The target is the polymerase nucleotidyl transferase domain-containing protein from Candidatus Niyogibacteria, or possibly one domain of it.

Target sequence: MLTEDQIKYLATIPDNQKVAVKPFNPRGLCVAKQIIADIKSVEPDLKVILLGSLPLGISGQEDIDIDAFCIKSEQPKHFDNFKKLFGEPSRRGKNSIGWDFQKEGFGVSVWLTDPTAETTKAQVRVFGLLKNNPDLLREYEGIKEMTKNLSYKEYQTKKYEFYNRILGL

Starting minibinder: MRNRFGEDLDLDKRYDFEIHLDNGRVVDVHVTLRKLGAAMSAVAKEENEEVKSVTVRTPEGPVRVYQRRRQ

Structure prediction before any mutation:
């Protein structure tokens, strides 16, 4: 069963969008580290983490997902520093501001995001469960392999169903 | 994680969306949020183009709800 936020996100994806699952590429970790260092150079007090398949060392879409944690009400104080680094934001969420760009062949999403938001807490908890539980990580990678030739919506739906199950939802 | 939907939109209300294509064309559609993905695919097929981004018109101005990661 999907959450309302998950359904809303999927609704914005073209029905014909395909997924491209590729082997783990460790060069992405070097690229991510440089982006995080850039953020820390202007925001040394923000907590910045790398999420997604890359830090887990598994197959993915050669994307880099970086979260800088900042309570929503304080995000305007930090906005100009992120704009200097990454330009105009590409998306604004309920509890976050997002920048999407390409770097060295990787699709990057940088999020200035509220860590108290339930969606953020769910993301962090799923990541922690996968990082600390090899059986779950193996199951997750198997789901990605089984769905890699389906539409992006079907692929992402299966991932969300898995996330919700391991969270007990 | 791409589940950070920005606006508190209703899945079953109709909205005005601007579908921005790679060739610079903008196609306006008036559909529910639930049907947006199908509308994007239909527009892409009819125009023989890929969708670059989609915005929704709100009283506070346009809000981007989809952005393709590739440039």
């Amino acid at each position: 069963m999907l959450t309302e936020d998950q359904i809303k996100y999927l609704a914005t994806i073209p029905d014909n969008q395909k997924v491209a699952v590729k082997p783990f590429n460790p060069r992405g970790l070097c690229v991510a580290k440089q982006i995080i260092a850039d953020i820390k150079s202007v925001e040394p007090d923000l907590k910045v983490i790398l999420l997604g398949s890359l830090p887990l060392g598994i197959s993915g879409q050669e994307d880099i997902d970086i979260d800088a944690f900042c309570i929503k009400s304080e995000q305007p104080k930090h906005f100009d520093n992120f704009k200097k680094l990454f330009g105009e934001p590409s998306r604004r969420g309920k509890n976050s501001i997002g920048w999407d760009f390409q770097k060295e062949g990787f699709g990057v999403s940088v999020w200035l995001t509220d860590p108290t938001a339930e969606t953020t807490k769910a993301q962090v908890r799923v990541f922690g469960l996968l990082k600390n539980n090899p059986d779950l990580l193996r199951e997750y990678e198997g789901i990605k392999e089984m769905t890699k030739n389906l539409s992006y919506k079907e692929y992402q739906t299966k991932k969300y169903e898995f996330y919700n199950r391991i969270l007990g939802l | 994680m791409r589940n950070r939907f920005g606006e508190d939109l209703d899945l079953d209300k109709r909205y005005d969306f601007e579908i921005h294509l790679d060739n610079g064309r903008v196609v306006d559609v008036h559909v529910t949020l639930r049907k947006l993905g199908a509308a994007m695919s239909a527009v892409a097929k009819e125009e023989n183009e890929e969708v670059k981004s989609v915005t929704v018109r709100t009283p506070e101005g346009p809000v981007r709800v989809y952005q393709r990661r590739r440039q």

All structures and effects on binding described here are computed predictions, with nothing measured at the bench.

## Step 1: G6A, L9I, L33M

The first parent, meaning the best design so far, is the starting minibinder. Its loop residues G6 and L9 make backbone hydrogen bonds to target K94 and K8, respectively, while L33 in its helix rests against target K8 and A11.

With all three swaps the design ranks lower, and the parent stays. A6 has no steady contact, I9 keeps its bond, and M33 holds only target A11. Glycine may allow a backbone shape that alanine resists, but no swap is tested alone.

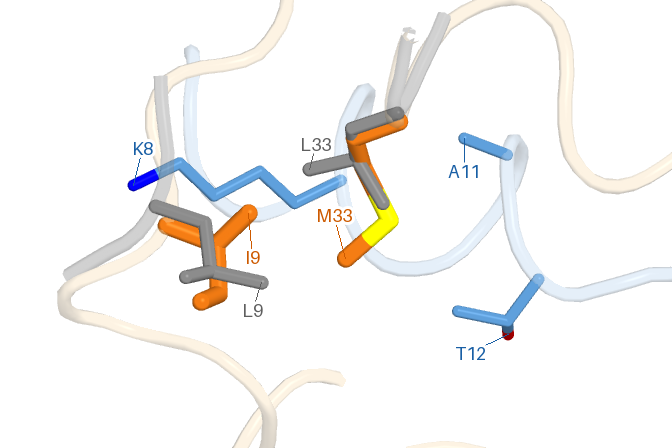
Binder swaps L33M and L9I near target K8, A11 and T12, with old side chains gray, new ones orange and target residues blue. The close-ups each come from a single predicted structure, whose polar contacts are dashed; the text follows the consensus of the predictions, so the two can differ.

## Step 2: R2K

Binder loop residue R2 only grazes target Y9, D63, Y152 and Y160. Lysine leaves the ranking about the same and is not kept. It forms a salt bridge with target D63 and touches D65, while binder Y66 loses target T12. The gain and loss may offset each other.

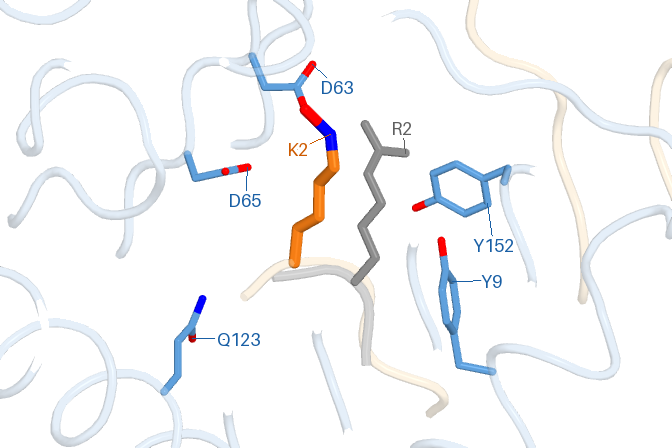
Binder swap R2K among target Y9, D63, D65 and Y152.

## Step 3: F5M, L33Y, R70V

In the parent, loop residue F5 lies against target K8 and T12, helix residue L33 meets target K8 and A11, and R70 in the tail brushes target Q102.

The combination is predicted to destabilize the complex and is dropped. M5 now contacts target R91, Y33 hydrogen-bonds to the backbone of target K8, and V70 finds no lasting partner. Binder E7 gains contacts, but binder Y66 loses target I13 and Q17. The new hydrogen bonds apparently do not pay for the rearrangement.

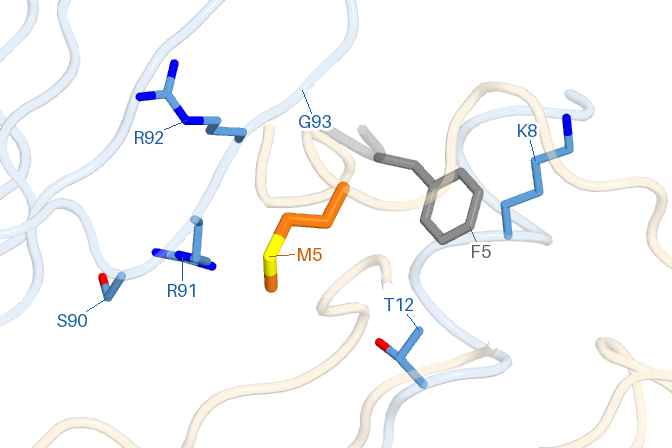
Binder swap F5M with target K8, T12 and S90 through G93.

## Step 4: S41A

S41, in the binder's helix, hydrogen-bonds to the target loop at D15 and N16. Alanine is predicted to stabilize the complex, and this design becomes the parent.

A41 sits against the same residues without those bonds. A hydroxyl must shed water to enter an interface, and its new bonds do not always repay that cost. A small methyl group may fill this space more cheaply.

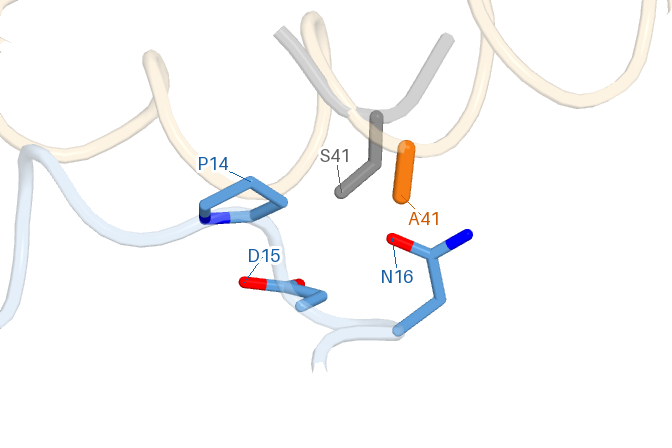
Binder swap S41A beside target P14, D15 and N16.

## Step 5: L9M, L11Y, G37A

In the binder's loop, L9 bonds through its backbone to target K8, and L11 touches target I7 and K8. In the helix, G37 makes backbone-to-backbone hydrogen bonds with target A11 and D15.

The variant ranks far lower and is discarded. It cannot be placed reliably on the target, so its contacts are unknown. Backbones this close may leave no room for a methyl at position 37, though either loop swap could also contribute.

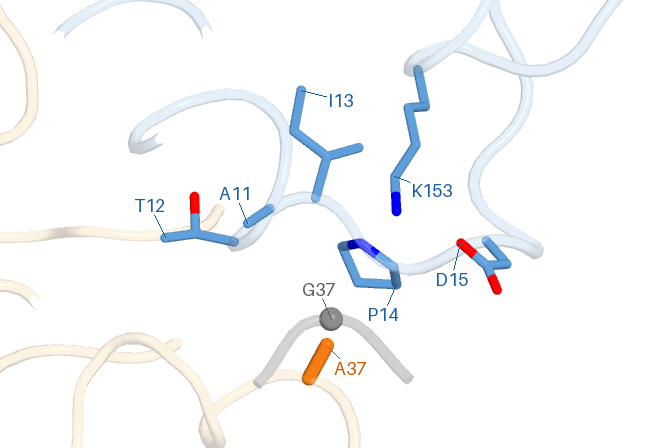
Binder swap G37A with target A11 through D15 and K153.

## Step 6: L33W

The binder's helix leans on target K8 and A11 through L33. Tryptophan here ranks lower, so leucine stays. W33 bonds to the backbone of target K8 and reaches T12, but binder F5 loses target K8, and binder Y66 loses target T12 and I13. The large ring seems to gain its contacts at its neighbours' expense.

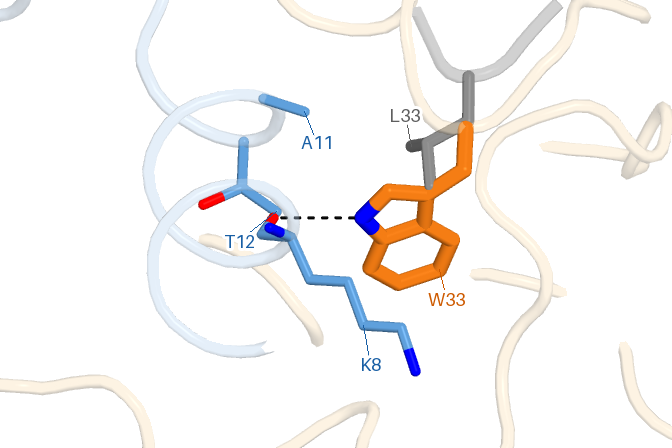
Binder swap L33W against target K8, A11 and T12.

## Step 7: R4S

In the current parent, loop residue R4 makes only glancing contact with target S96, T113, T120 and Q123. Serine has little effect on the predicted stability and is not adopted. S4 touches target R91, while binder Y66 slips off target T12. The long, charged side chain appears dispensable here.

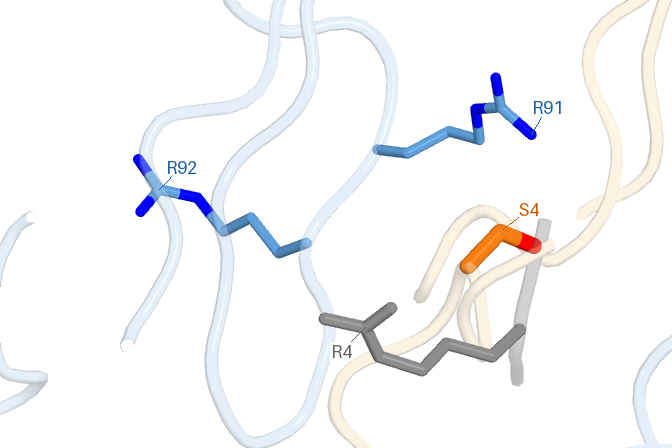
Binder swap R4S near target R91 and R92, with the old binder laid onto the new pose.

## Step 8: L36W, G37K, A41Y

All three swaps enlarge residues in the binder's helix. L36 skims target A11 and T12, G37 bonds to the backbone of target A11 and D15, and A41 meets target D15 and N16.

Together they are predicted to destabilize the complex severely, and the parent stands. No trustworthy bound arrangement emerges. The added bulk probably holds the helix away from the target, but the blame cannot be assigned to one swap.

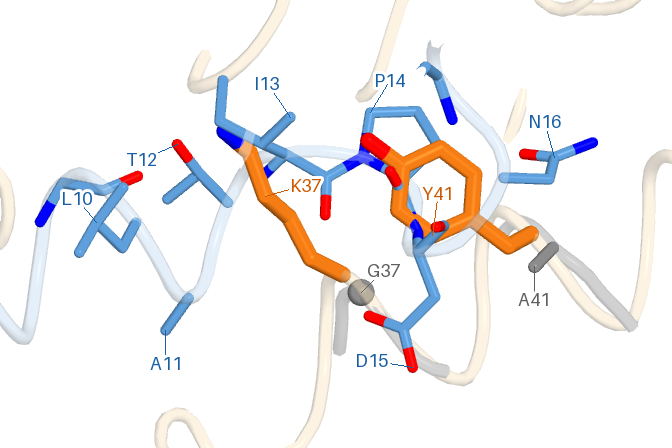
Binder swaps G37K and A41Y beside target Y9 through Q17, with the variant laid onto the parent's pose.

## Step 9: F5M

This swap returns on its own, replacing the binder ring that rests on target K8 and T12. The design ranks level with the parent, which is retained. M5 keeps both partners, although binder L33 loses target K8. A flexible hydrophobic chain can seemingly stand in for the ring, which suggests that step 3 suffered from its other swaps or from the combination.

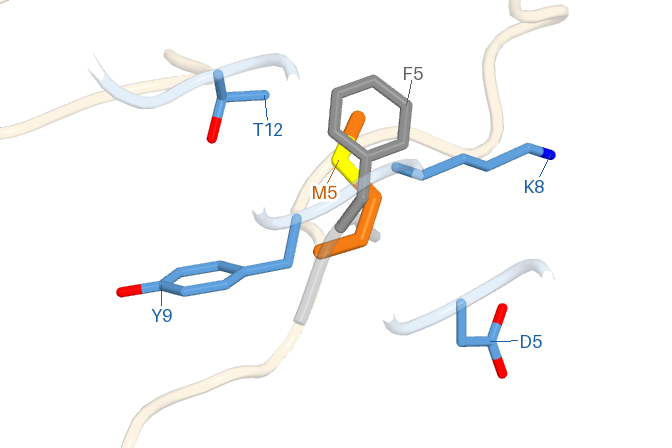
Binder swap F5M among target D5, K8, Y9 and T12.

## Step 10: A41L

Binder A41 presents its methyl to target D15 and N16. With leucine the design ranks far lower, and alanine stays.

L41 touches only target N16, and binder G37 loses its backbone bond to target D15. Since G37 lies one helical turn away, the longer side chain probably props the helix off the target loop. This fits the preference for alanine and the poor showing of the tyrosine-bearing variant in step 8.

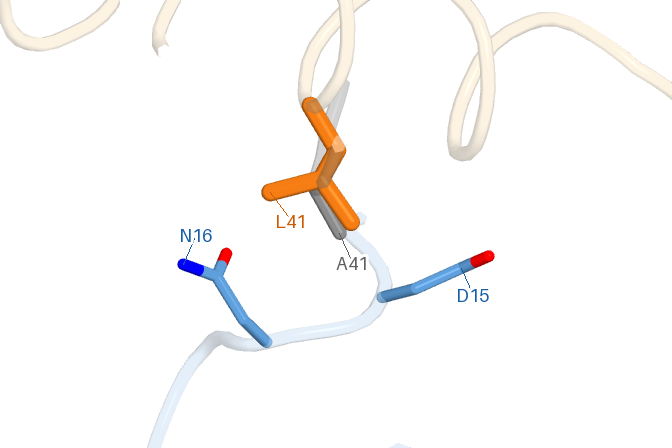
Binder swap A41L next to target D15 and N16.

## Step 11: G37A, R64F, Y66E

Binder G37, bonded to target A11 and D15, changes along with two residues of the binder's fourth strand. R64 bonds to the backbone of target S90, and Y66 covers target T12, I13 and P14 while hydrogen-bonding to Q17.

A large destabilization is predicted, and the swaps are rejected. The modelled placement is too uncertain to read contacts from. Crowding at position 37 and a charge in place of the tyrosine ring are both plausible causes.

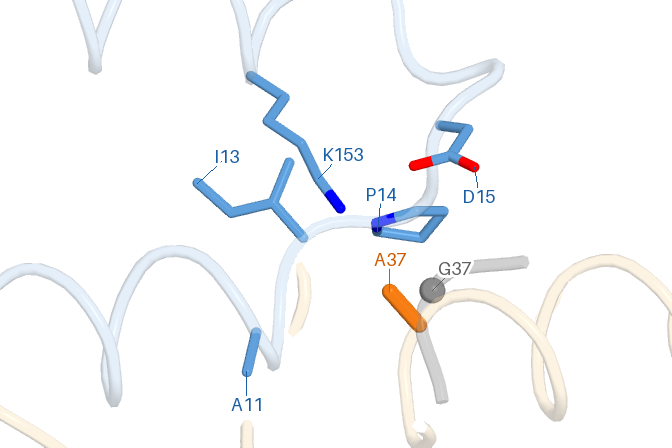
Binder swap G37A near target A11, I13, P14 and D15.

## Step 12: R2K

Lysine is tried again, now in the parent carrying A41, where binder R2 forms a salt bridge with target D65. The ranking hardly moves, and arginine remains. K2 pairs with target D63 instead and touches Y9. Either positive side chain seems able to find a partner in this acidic patch.

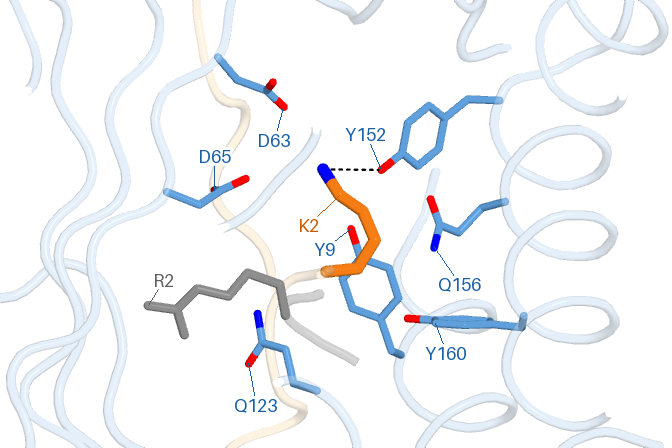
Binder swap R2K with target Y9, D63, D65 and their neighbours.

## Step 13: V65L

V65, on the binder's fourth strand, only just reaches target T12. Leucine ranks higher and joins A41 in the new parent.

L65 settles against target T12. Binder M40 also gains contact with target T12 and I13, and binder V51 with target P14, although binder R2 loses its salt bridge to target D65. The extra carbon likely closes a gap and improves the surrounding fit.

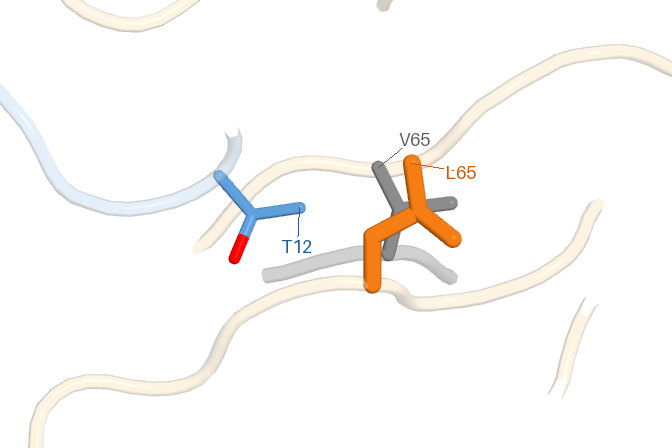
Binder swap V65L beside target T12.

## Step 14: V63T

On the same binder strand, V63 has no consistent contact with the target. Threonine is predicted to leave stability essentially unchanged, so the parent keeps valine. T63 brushes target R91 and R92, while binder R69 loses a salt bridge to target D100. The two side chains are similar in shape, and the hydroxyl seems to add little here.

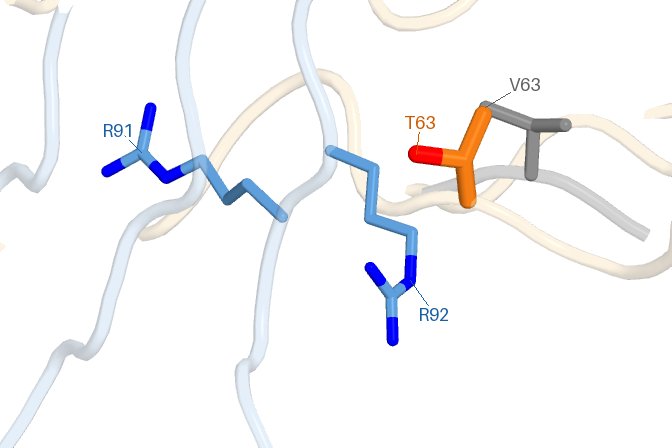
Binder swap V63T near target R91 and R92.

## Step 15: G37A, A44L, R64E

In the binder's helix, G37 bonds to target A11 and D15, and A44 grazes target N16. Strand residue R64 now makes only light contact with target S90 and R91.

This variant ranks far below the parent and is set aside. The prediction settles on no dependable binding geometry. Glutamate might clash electrostatically with target D100, or leucine might crowd the target loop. Still, every variant lacking G37 has fared this way, which makes that loss the leading suspect, though it is never isolated.

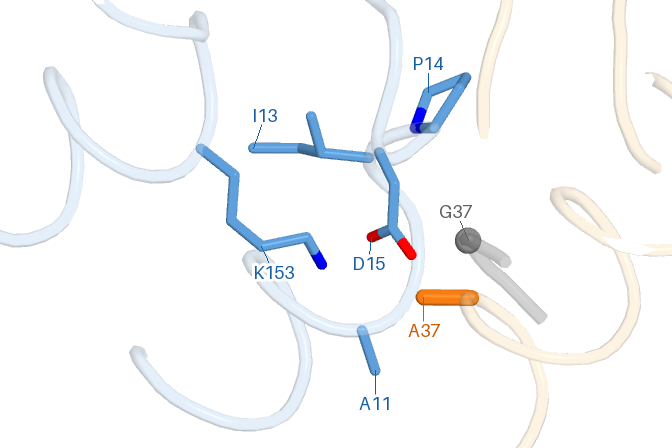
Binder swap G37A with target A11, P14, D15 and K153.

## Step 16: R4V, M40A, V63T

In this parent, loop residue R4 forms a salt bridge with target D67 and hydrogen bonds with target T113 and Q123. Helix residue M40 lies across target T12, I13 and P14, and strand residue V63 has no steady partner.

The trio is predicted to stabilize the complex greatly and becomes the parent. V4 nestles against target T119 and Q123, and its backbone bonds to target R91. A40 retains only target P14, and T63 bonds to the backbone of target R92. Binder L36 now meets target T12, binder N3 meets target Q156, and binder R64 gains a backbone bond with target S90.

Shorter side chains may let the binder seat more closely. V63T alone was neutral, so the gain presumably needs one or both of the other swaps, whose shares are unknown.

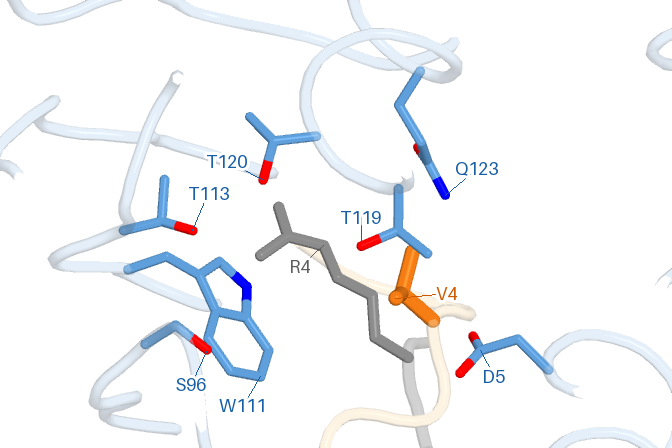
Binder swap R4V among target T113, T119, T120 and Q123.

## Step 17: M1Q, T63N, L65Q

M1, at the binder's N terminus, touches target Q123. On the fourth strand, T63 bonds to the backbone of target R92 and L65 rests on target T12.

The design ranks lower, and the parent is kept. The binder shifts position: Q1 only skims target D63 and Y160, N63 preserves its bond, and Q65 leaves target T12 for Y9 and R91. Binder R2 trades target D63 for D67. Losing the hydrophobic fit of L65 is a plausible cause, given step 13, but the swaps are not separated.

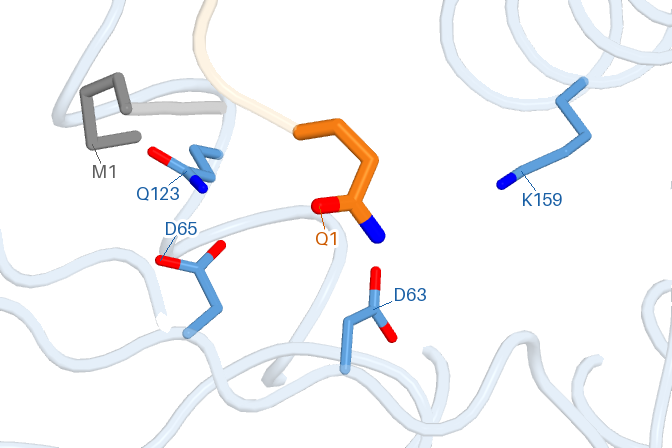
Binder swap M1Q near target D63, D65, Q123 and K159, with the old binder laid onto the new pose.

## What the target favors

The best design comes from step 16. It carries R4V, M40A, S41A, V63T and V65L, ranks far higher than the start, and has a confidently predicted interface.

Final minibinder: MRNVFGEDLDLDKRYDFEIHLDNGRVVDVHVTLRKLGAAAAAVAKEENEEVKSVTVRTPEGPTRLYQRRRQ

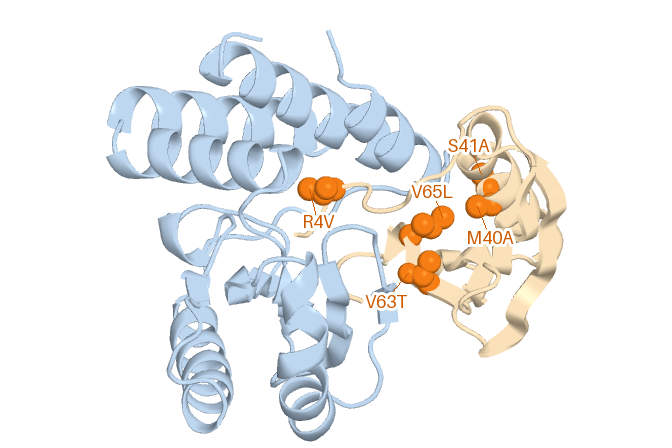
The whole final complex, with the target pale blue, the binder pale orange and side chains that differ from the start as orange spheres.

The predictions favor a binder helix that lies close against target A11 through N16. That means glycine at 37 and alanine at 41, with alanine at 40 as part of the best combination. Around this small-residue face, binder F5, L11, L33, L36, L65 and Y66 lay hydrophobic surface on the target stretch from I7 to P14. Leucine is preferred at 33 and 65, while position 5 also accepts methionine.

Polar contacts complete the modelled interface. Binder R2 and R69 pair with target D63, and lysine serves about equally at 2. Binder T63 and the backbones of G6 and R64 bond to the target backbone between S90 and K94. Position 4 needs no charge, and the best design has valine there.

The predictions disfavor bulk at binder position 41 and a large ring at 33. On the evidence of combined swaps only, they also warn against replacing G37, making L65 polar or putting a charge at Y66. Above all they favor a close overall fit, since an added hydrogen bond or salt bridge brings little predicted benefit when other contacts are displaced.